The target is a pyruvate/ketoisovalerate oxidoreductase catalytic domain-containing protein from bacteria, and the sequence used may be one domain of a longer chain. Enzymes of this family oxidise 2-oxoacids such as pyruvate.

Target sequence: MLLEEYIFAGFGGQGIMTIGQFAAYAGMIQGYDTAWIPSYGPESRGGTANCNVVISDDVIGSPHTHSPNGVIVMNAPSFDRFEPEVRKGGVLVVNTNLATQSSERSDIKAAYVPCADIALEVGNEILVSVVALGAFNALKKVVSDENMEQAIKWKIPQARKDLIDLNVRAYYAGKEYLEST

The site combines three kinds of surface. Helical residues A24, Y25, M28 and W154, with I29 beside them, form a largely greasy patch. The strand running from G31 to P38 offers backbone for pairing, an acidic residue at D33 and a broad aromatic surface at W36. A loop from V59 to P63 completes the site.

The binder is a 65-residue minibinder.

Starting design: MITLFLIFKLSSPDGEEYEIFKKIRVDTLEEGFEAVDRLKKRYPGITPEAYEDLRKQVVKAFEAQ

Predicted complex (target, then binder):
Amino acid sequence: MLLEEYIFAGFGGQGIMTIGQFAAYAGMIQGYDTAWIPSYGPESRGGTANCNVVISDDVIGSPHTHSPNGVIVMNAPSFDRFEPEVRKGGVLVVNTNLATQSSERSDIKAAYVPCADIALEVGNEILVSVVALGAFNALKKVVSDENMEQAIKWKIPQARKDLIDLNVRAYYAGKEYLEST
Amino acid sequence: MITLFLIFKLSSPDGEEYEIFKKIRVDTLEEGFEAVDRLKKRYPGITPEAYEDLRKQVVKAFEAQ
Repeated sequence: MLLEEYIFAGFGGQGIMTIGQFAAYAGMIQGYDTAWIPSYGPESRGGTANCNVVISDDVIGSPHTHSPNGVIVMNAPSFDRFEPEVRKGGVLVVNTNLATQSSERSDIKAAYVPCADIALEVGNEILVSVVALGAFNALKKVVSDENMEQAIKWKIPQARKDLIDLNVRAYYAGKEYLEST
Repeated sequence: MITLFLIFKLSSPDGEEYEIFKKIRVDTLEEGFEAVDRLKKRYPGITPEAYEDLRKQVVKAFEAQ
């Protein structure tokens, strides 16, 4: 039985919704039922954006049932909000360019990744969340890299091969950062 | 054999909208429609509009063959 519950969080415009969809598509391609649950904007609590992703080998009955076992936080408010919610044995990716906190939890696996610096090196700051996704999947490994690439190619129009290439490179840049350090 | 990548929206009891993603393999258009019917039974919150959209997704997948 597989049940993965992720929260990806940051400011609006950081591509949080997009990487949630990539994860959901990749899980679907891999044969799971998946769900993607967005939460938007200042009217929904403190002006942050987040989404939940569920990946399951069974029917998804409710989108909001358990503590997440994987979290990406792209800024300090998201770290403060969601670091405490990470399940024992879960993973946490922190964008160090906007979040300087460190988790004191010894029961989770936390990675500290300069996602904005890496995204700029790849080609554009807009790629910041895709870098985080690559680092996240290097730790979680539930979906294959091949299926994540397919999710990117499926979501981005084929006429924009340049954007597909940038997103794939950003994904692997985040993954390689953790593997090289 | 054709692989269907079906996407549909649901609403939670407290009104939040979310999307379910499901891969299904079928041999014929008729089997594709039967798969959508099974999906509606599996997820009874599928609205009539979402149900019709799922059927359009099936048709599009077979037209791309």

In the starting model, F5 and I7 on the binder's first strand pack against the greasy patch. The second strand, which carries Y18 to K23, lies along the target strand: E19 and F21 make backbone hydrogen bonds with W36 and T34, and K22 forms a salt bridge with D33. R42 and Y43 reach D33 and the V59 loop. The structures here are models, and "better" or "worse" reflects a computed prediction of the interface, not a measured affinity; whether any of these designs binds in reality is unknown.

### Positions 18 and 20

The first variant carries two changes on the second strand, Y to F at position 18 and I to V at position 20. It ranks about level with the starting design, which therefore remains the best design so far. In the starting design, Y18 packs on the target's I37 and P63, and I20 packs on A35. F18 keeps both of its contacts and adds A35 and S62, whereas the smaller V20 only grazes T34 and A35. The gain at one position may offset the loss at the other, though the paired changes cannot show this.

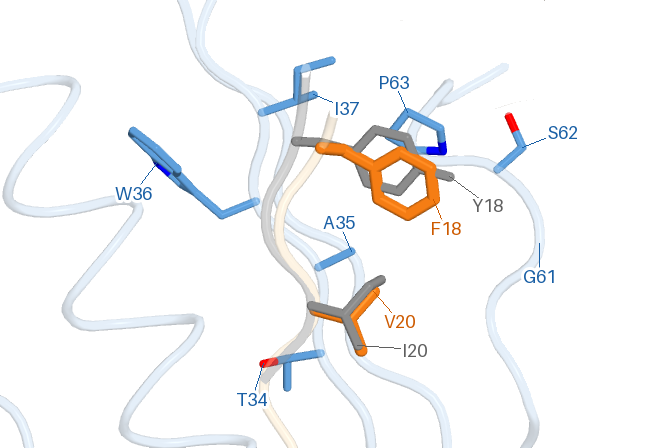
Y to F at position 18 and I to V at position 20, with the old side chains in gray, the new ones in orange and target residues including A35, I37, S62 and P63 in blue. Each close-up shows one of several predicted models, with close polar atoms joined by dashes; the discussion ignores those that don't recur across predictions.

### Positions 59 and 60

This variant changes V to I at position 59 and K to R at position 60, both in the binder's second helix. It ranks better than the starting design and becomes the best design so far. Neither residue has a steady contact with the target before or after, and both changes are conservative: one greasy side chain replaces another, and one positive charge replaces another. Elsewhere, the binder's S12 now packs on P63, while F5 loses W154 and F21 loses W36. These contacts do not explain the improvement.

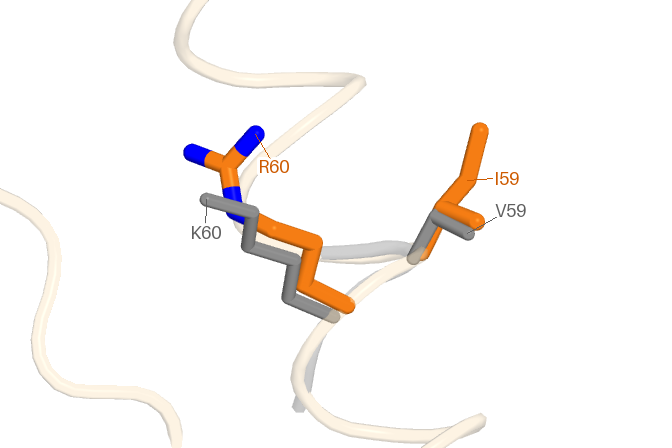
V to I at position 59 and K to R at position 60 of the binder, where no target residue is close enough to be drawn.

### Positions 18 and 21

Here Y becomes F at position 18 and F becomes P at position 21. The variant is a poorer predicted binder than the best design so far, which stands. F18 still packs on I37 and P63. At position 21, F packs on A24, Y25, M28 and W154 and makes a backbone hydrogen bond with T34; P keeps the first three, touches T34, and loses both W154 and the hydrogen bond. Proline has no backbone N–H to offer, so it is probably a poor fit in a paired strand. F5 and I7 gain contacts on the greasy patch, but R42 loses its salt bridge with D33. The two changes are not separated.

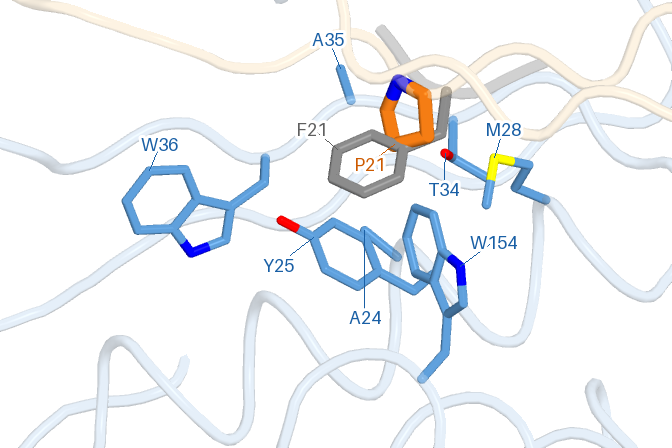
F to P at position 21, shown with target residues A24, Y25, M28, T34 and W154.

### Position 22

A single change, K to N at position 22, ranks worse than the best design so far and is not carried forward. K22 lies on the second strand, where it packs on the target's D33 and forms a salt bridge with it. N22 still makes a hydrogen bond to D33, but it is shorter and uncharged. The likely reason for the decline is the loss of charge pairing, which a neutral side chain cannot replace. S12 also loses its contact with P63. Because this change is made alone, the result belongs to position 22.

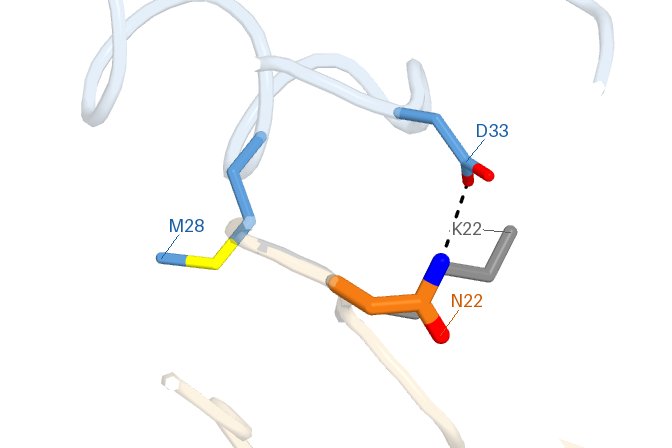
K to N at position 22, shown with target residues M28 and D33.

### Positions 21 and 43

The next variant combines F to M at position 21 with Y to K at position 43. It ranks far worse, and the best design so far is unchanged. M21 retains A24, Y25 and M28 and the backbone hydrogen bond with T34, but no longer packs on W154. In the loop, Y43 bonds to D33, packs on the target's V59 and makes a hydrogen bond to the backbone of I60; K43 keeps only the last of these. The drop may reflect the loss of an aromatic ring at both positions, but the pair does not show which matters more.

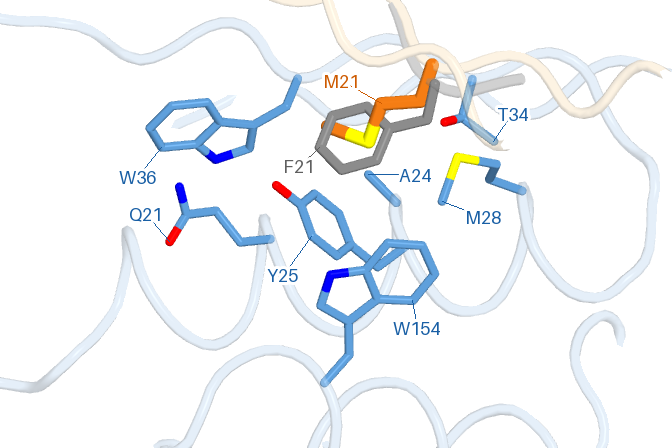
F to M at position 21, shown with target residues A24, Y25, M28, T34 and W154.

### Positions 7 and 20

This variant changes I to L at position 7, on the first strand, and I to V at position 20, on the second. It is predicted to bind much more weakly than the best design so far, which is kept. I7 packs on W154, but L7 has no steady contact with the target at all. I20 packs on A35 and I60, while V20 only brushes T34 and A35. Both positions thus lose greasy contact, a plausible cause of the decline. I to V at position 20 also appears in the first variant without a clear penalty, which casts some suspicion on position 7 but does not settle the matter.

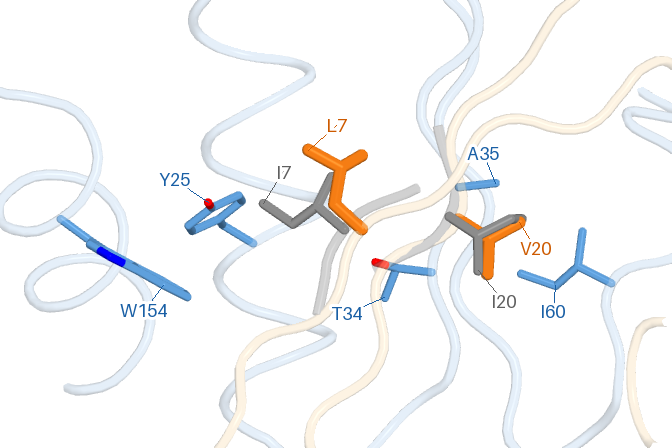
I to L at position 7 and I to V at position 20, shown with target residues Y25, A35, I60 and W154.

### Positions 6 and 16

L to D at position 6 is paired with E to L at position 16. The result ranks far worse, and the best design so far stands. Before the changes, both residues sit at the margins: L6 lightly touches M28, and E16 lightly touches I37 and H64. With them, the model no longer places the binder reliably, so there are no new contacts to interpret. A negative charge at position 6 is probably unwelcome so near greasy M28, but the contribution of L16 remains unknown.

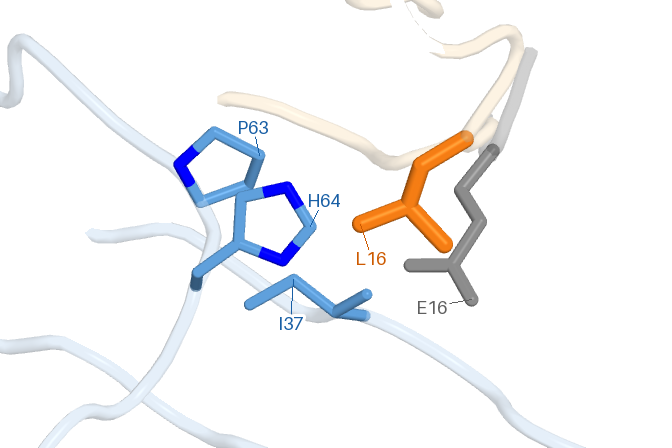
E to L at position 16, shown with target residues I37, P63 and H64.

### Positions 17 and 23

Two changes on the second strand, E to S at position 17 and K to L at position 23, give a variant that ranks far worse than the best design so far, which is retained. E17 has only slight contact with I37 and P38. K23 does more: it packs on M28 and I29, and its side chain makes a hydrogen bond to the backbone of I29. Once again the binder has no trustworthy placement after the changes. Leucine could still offer greasy contact but cannot make that hydrogen bond, which may be part of the cost; the share due to S17 is unresolved.

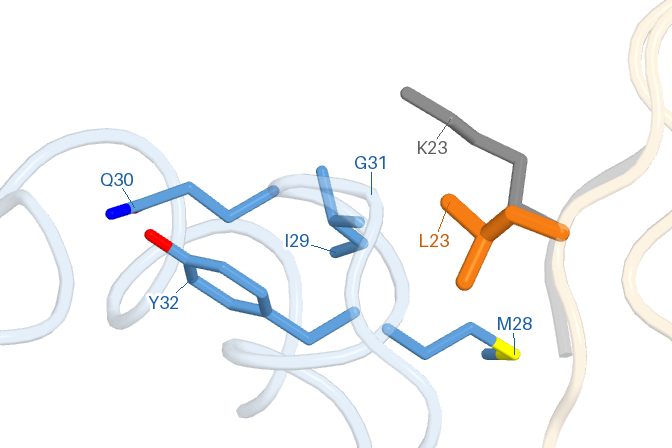
K to L at position 23, with the variant laid onto the earlier design's pose, shown with target residues M28, I29 and G31.

### Position 19

The only change here is E to Y at position 19. The variant is predicted to bind better and becomes the best design so far. E19 pairs with W36 through a backbone hydrogen bond and packs on the same residue. Y19 keeps both interactions and extends its packing to P38. An aromatic ring probably suits the W36 and P38 surface better than a charged side chain. In the same model, I7 gains Y25 and F21 gains W36, while R42 and Y43 lose their bonds to D33. The improvement therefore comes despite a weaker set of polar contacts around D33.

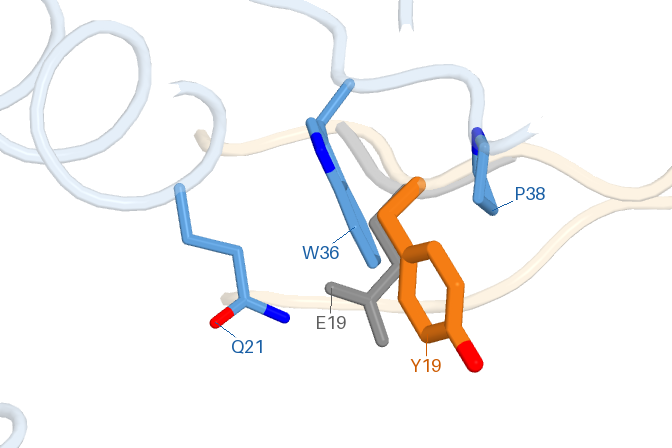
E to Y at position 19, shown with target residues Q21, W36 and P38.

### Positions 5 and 21

Now F becomes W at position 5 and F becomes L at position 21. The variant ranks worse, so Y19 and the rest of the best design so far are kept. The larger W5 holds M28 and I29 and adds W154. L21 keeps A24, Y25, M28 and the backbone hydrogen bond with T34, but gives up both W36 and W154. Losing the aromatic ring at position 21 is a plausible cause, since leucine offers less surface to the two tryptophans. K22 and Y43 regain contact with D33, yet the overall prediction still falls. The effect of W5 alone is not isolated.

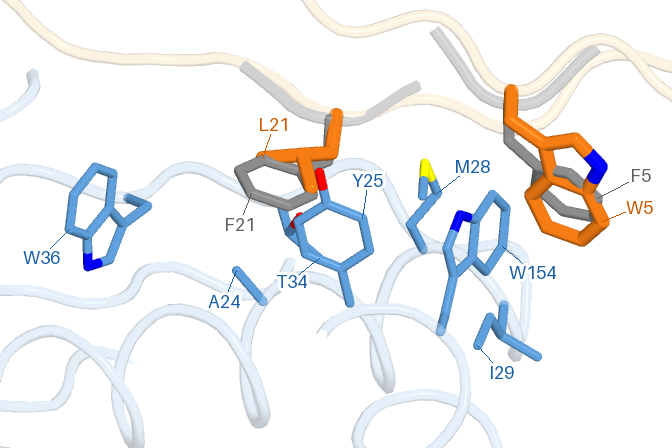
F to W at position 5 and F to L at position 21, shown with target residues A24, Y25, M28, I29, W36 and W154.

### Positions 5 and 19

In this variant F changes to Y at position 5, and Y changes back to E at position 19. It ranks about the same as the best design so far, which stays in place. Y5 packs on M28 and I29 just as F5 does. E19 retains the backbone hydrogen bond with W36 and the packing on it, but loses P38. Meanwhile K22, R42 and Y43 all recover contacts with D33. These recovered polar contacts may balance the lost packing, although Y5 could also contribute.

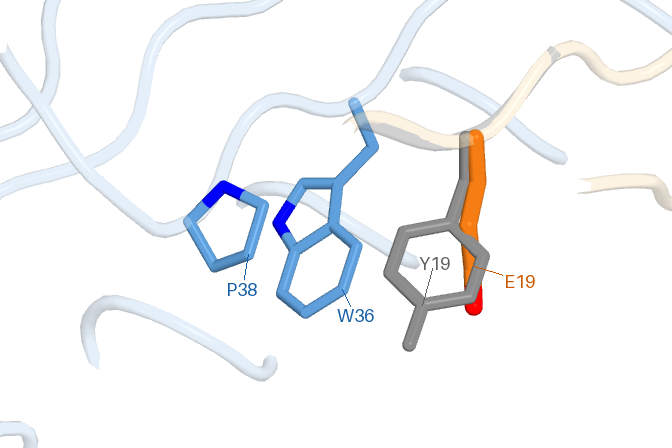
Y to E at position 19, shown with target residues W36 and P38.

### Positions 16 and 23

E to R at position 16 is combined with K to L at position 23. The variant is a far poorer predicted binder, and the best design so far is unchanged. E16 barely reaches H64, and R16 barely reaches I37, so little changes there. K23 makes a side-chain hydrogen bond to the backbone of I29; L23 instead packs on M28. The binder is placed this time, and the lost hydrogen bond is again a reasonable suspect, with the reversed charge at position 16 as a second possibility.

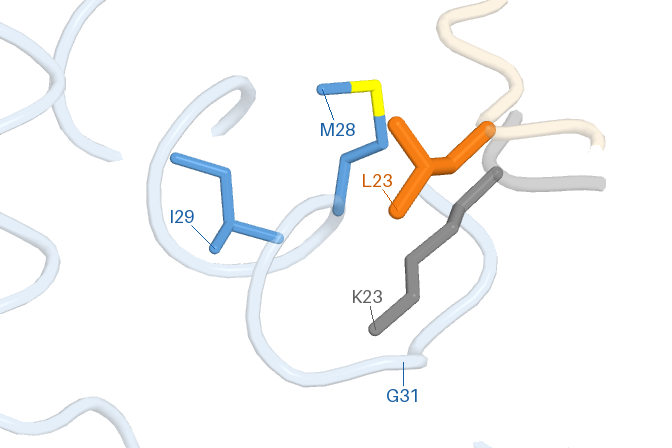
K to L at position 23, shown with target residues M28, I29 and G31.

### Positions 18 and 19

Y to F at position 18 and Y to M at position 19 are made together. The variant ranks far worse than the best design so far, which is retained. F18 keeps I37 but loses P63. M19 keeps the backbone hydrogen bond with W36, yet its side chain no longer packs on W36 or P38. Replacing the aromatic ring with a flexible chain probably weakens the fit here. K22 and R42 regain contacts with D33, without rescuing the prediction.

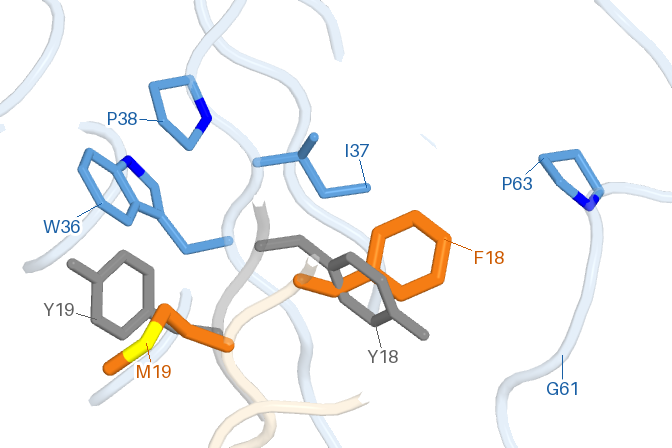
Y to F at position 18 and Y to M at position 19, shown with target residues W36, I37, P38 and P63.

### Positions 16 and 42

This variant changes E to H at position 16 and R to F at position 42, the latter in the first helix. It ranks better and becomes the best design so far. E16 hardly touches H64, and H16 has no steady contact. R42, which only grazes the target's V59 in the parent, becomes an F that packs on it. Greasy against greasy is a sensible match, and probably part of the gain. Y18 also acquires a side-chain hydrogen bond to the backbone of G61, and K22 packs on D33 again. The credit cannot be divided between the two changes.

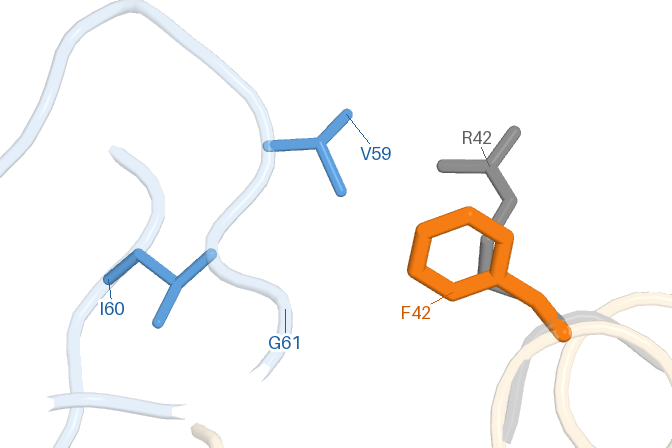
R to F at position 42, shown with target residues V59, I60 and G61.

### Position 43

Y to H at position 43, made alone, leaves the prediction about where it was, and the best design so far is kept. Y43 makes a side-chain hydrogen bond to the backbone of I60 and packs on G61, whereas the smaller H43 only skims I60. Nearby, Y18 loses its hydrogen bond to G61, K22 its packing on D33 and K23 its packing on I29. So many lost contacts would suggest a decline, and the contacts do not explain why none appears.

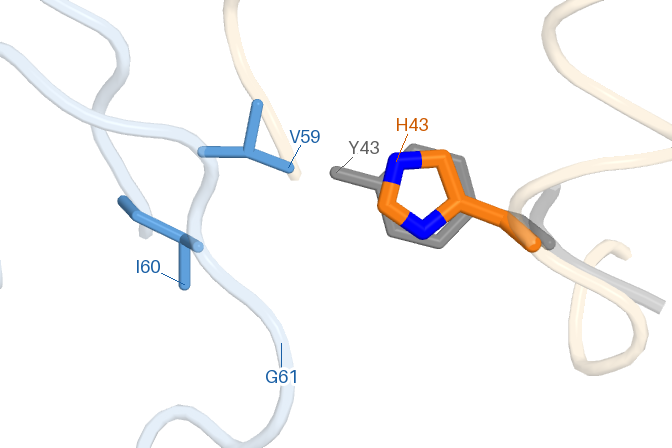
Y to H at position 43, shown with target residues V59, I60 and G61.

### Positions 18 and 46

The changes are Y to F at position 18 and I to E at position 46, in a loop. This variant ranks far worse than the best design so far. F18 still packs on I37 and P63 but, lacking the hydroxyl group, loses the side-chain hydrogen bond to the backbone of G61. Position 46 has no steady contact with the target before or after. The missing hydrogen bond is one likely contributor; the effect of a new negative charge at position 46 cannot be read from the contacts.

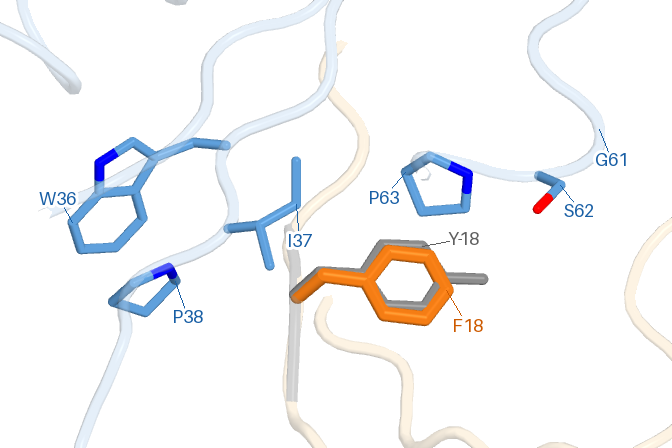
Y to F at position 18, shown with target residues I37, G61, S62 and P63.

### The best design overall

The overall best is the variant with H16 and F42, which also carries Y19, I59 and R60. It ranks far better than the starting design, and its interface is modelled with confidence.

Final design: MITLFLIFKLSSPDGHEYYIFKKIRVDTLEEGFEAVDRLKKFYPGITPEAYEDLRKQVIRAFEAQ

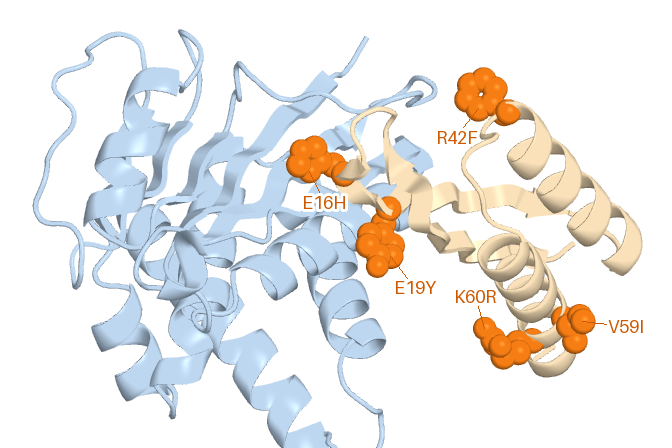
The whole final complex, with the target in pale blue, the binder in pale orange and the side chains that differ from the starting design as orange spheres.

### What this target wants from a binder

The predictions favor a binder whose second strand pairs with the target strand through T34 and W36 while its side chains grip the surfaces on either side. Position 21 appears to need F: P, M and L all rank worse there, and all lose W154, though each arrives with another change. Position 19 favors an aromatic residue over W36 and P38. Y improves on E when changed alone, M does poorly in company, and a return to E alongside Y5 costs nothing visible, so the preference is not absolute.

Position 22 favors a positive charge facing D33, as the single change to N shows. Position 23 favors K, which can bond to the backbone of I29; L ranks far worse in both pairings. On the first strand, F5 and I7 supply greasy contact to M28, I29, Y25 and W154. Y5 seems tolerable, while L7 is doubtful.

Around the loop, F42 suits V59, and Y18 is the safer choice: F18 never improves the prediction, though it is never tested alone. Position 43 tolerates H, while K is suspect. The gain from I59 and R60 shows that residues away from the interface can matter too, for reasons the contacts leave open. What the predictions advise against is proline in the pairing strand, losing the ring at position 21, losing the charge at position 22 and, more tentatively, placing acidic residues at positions 6 or 46.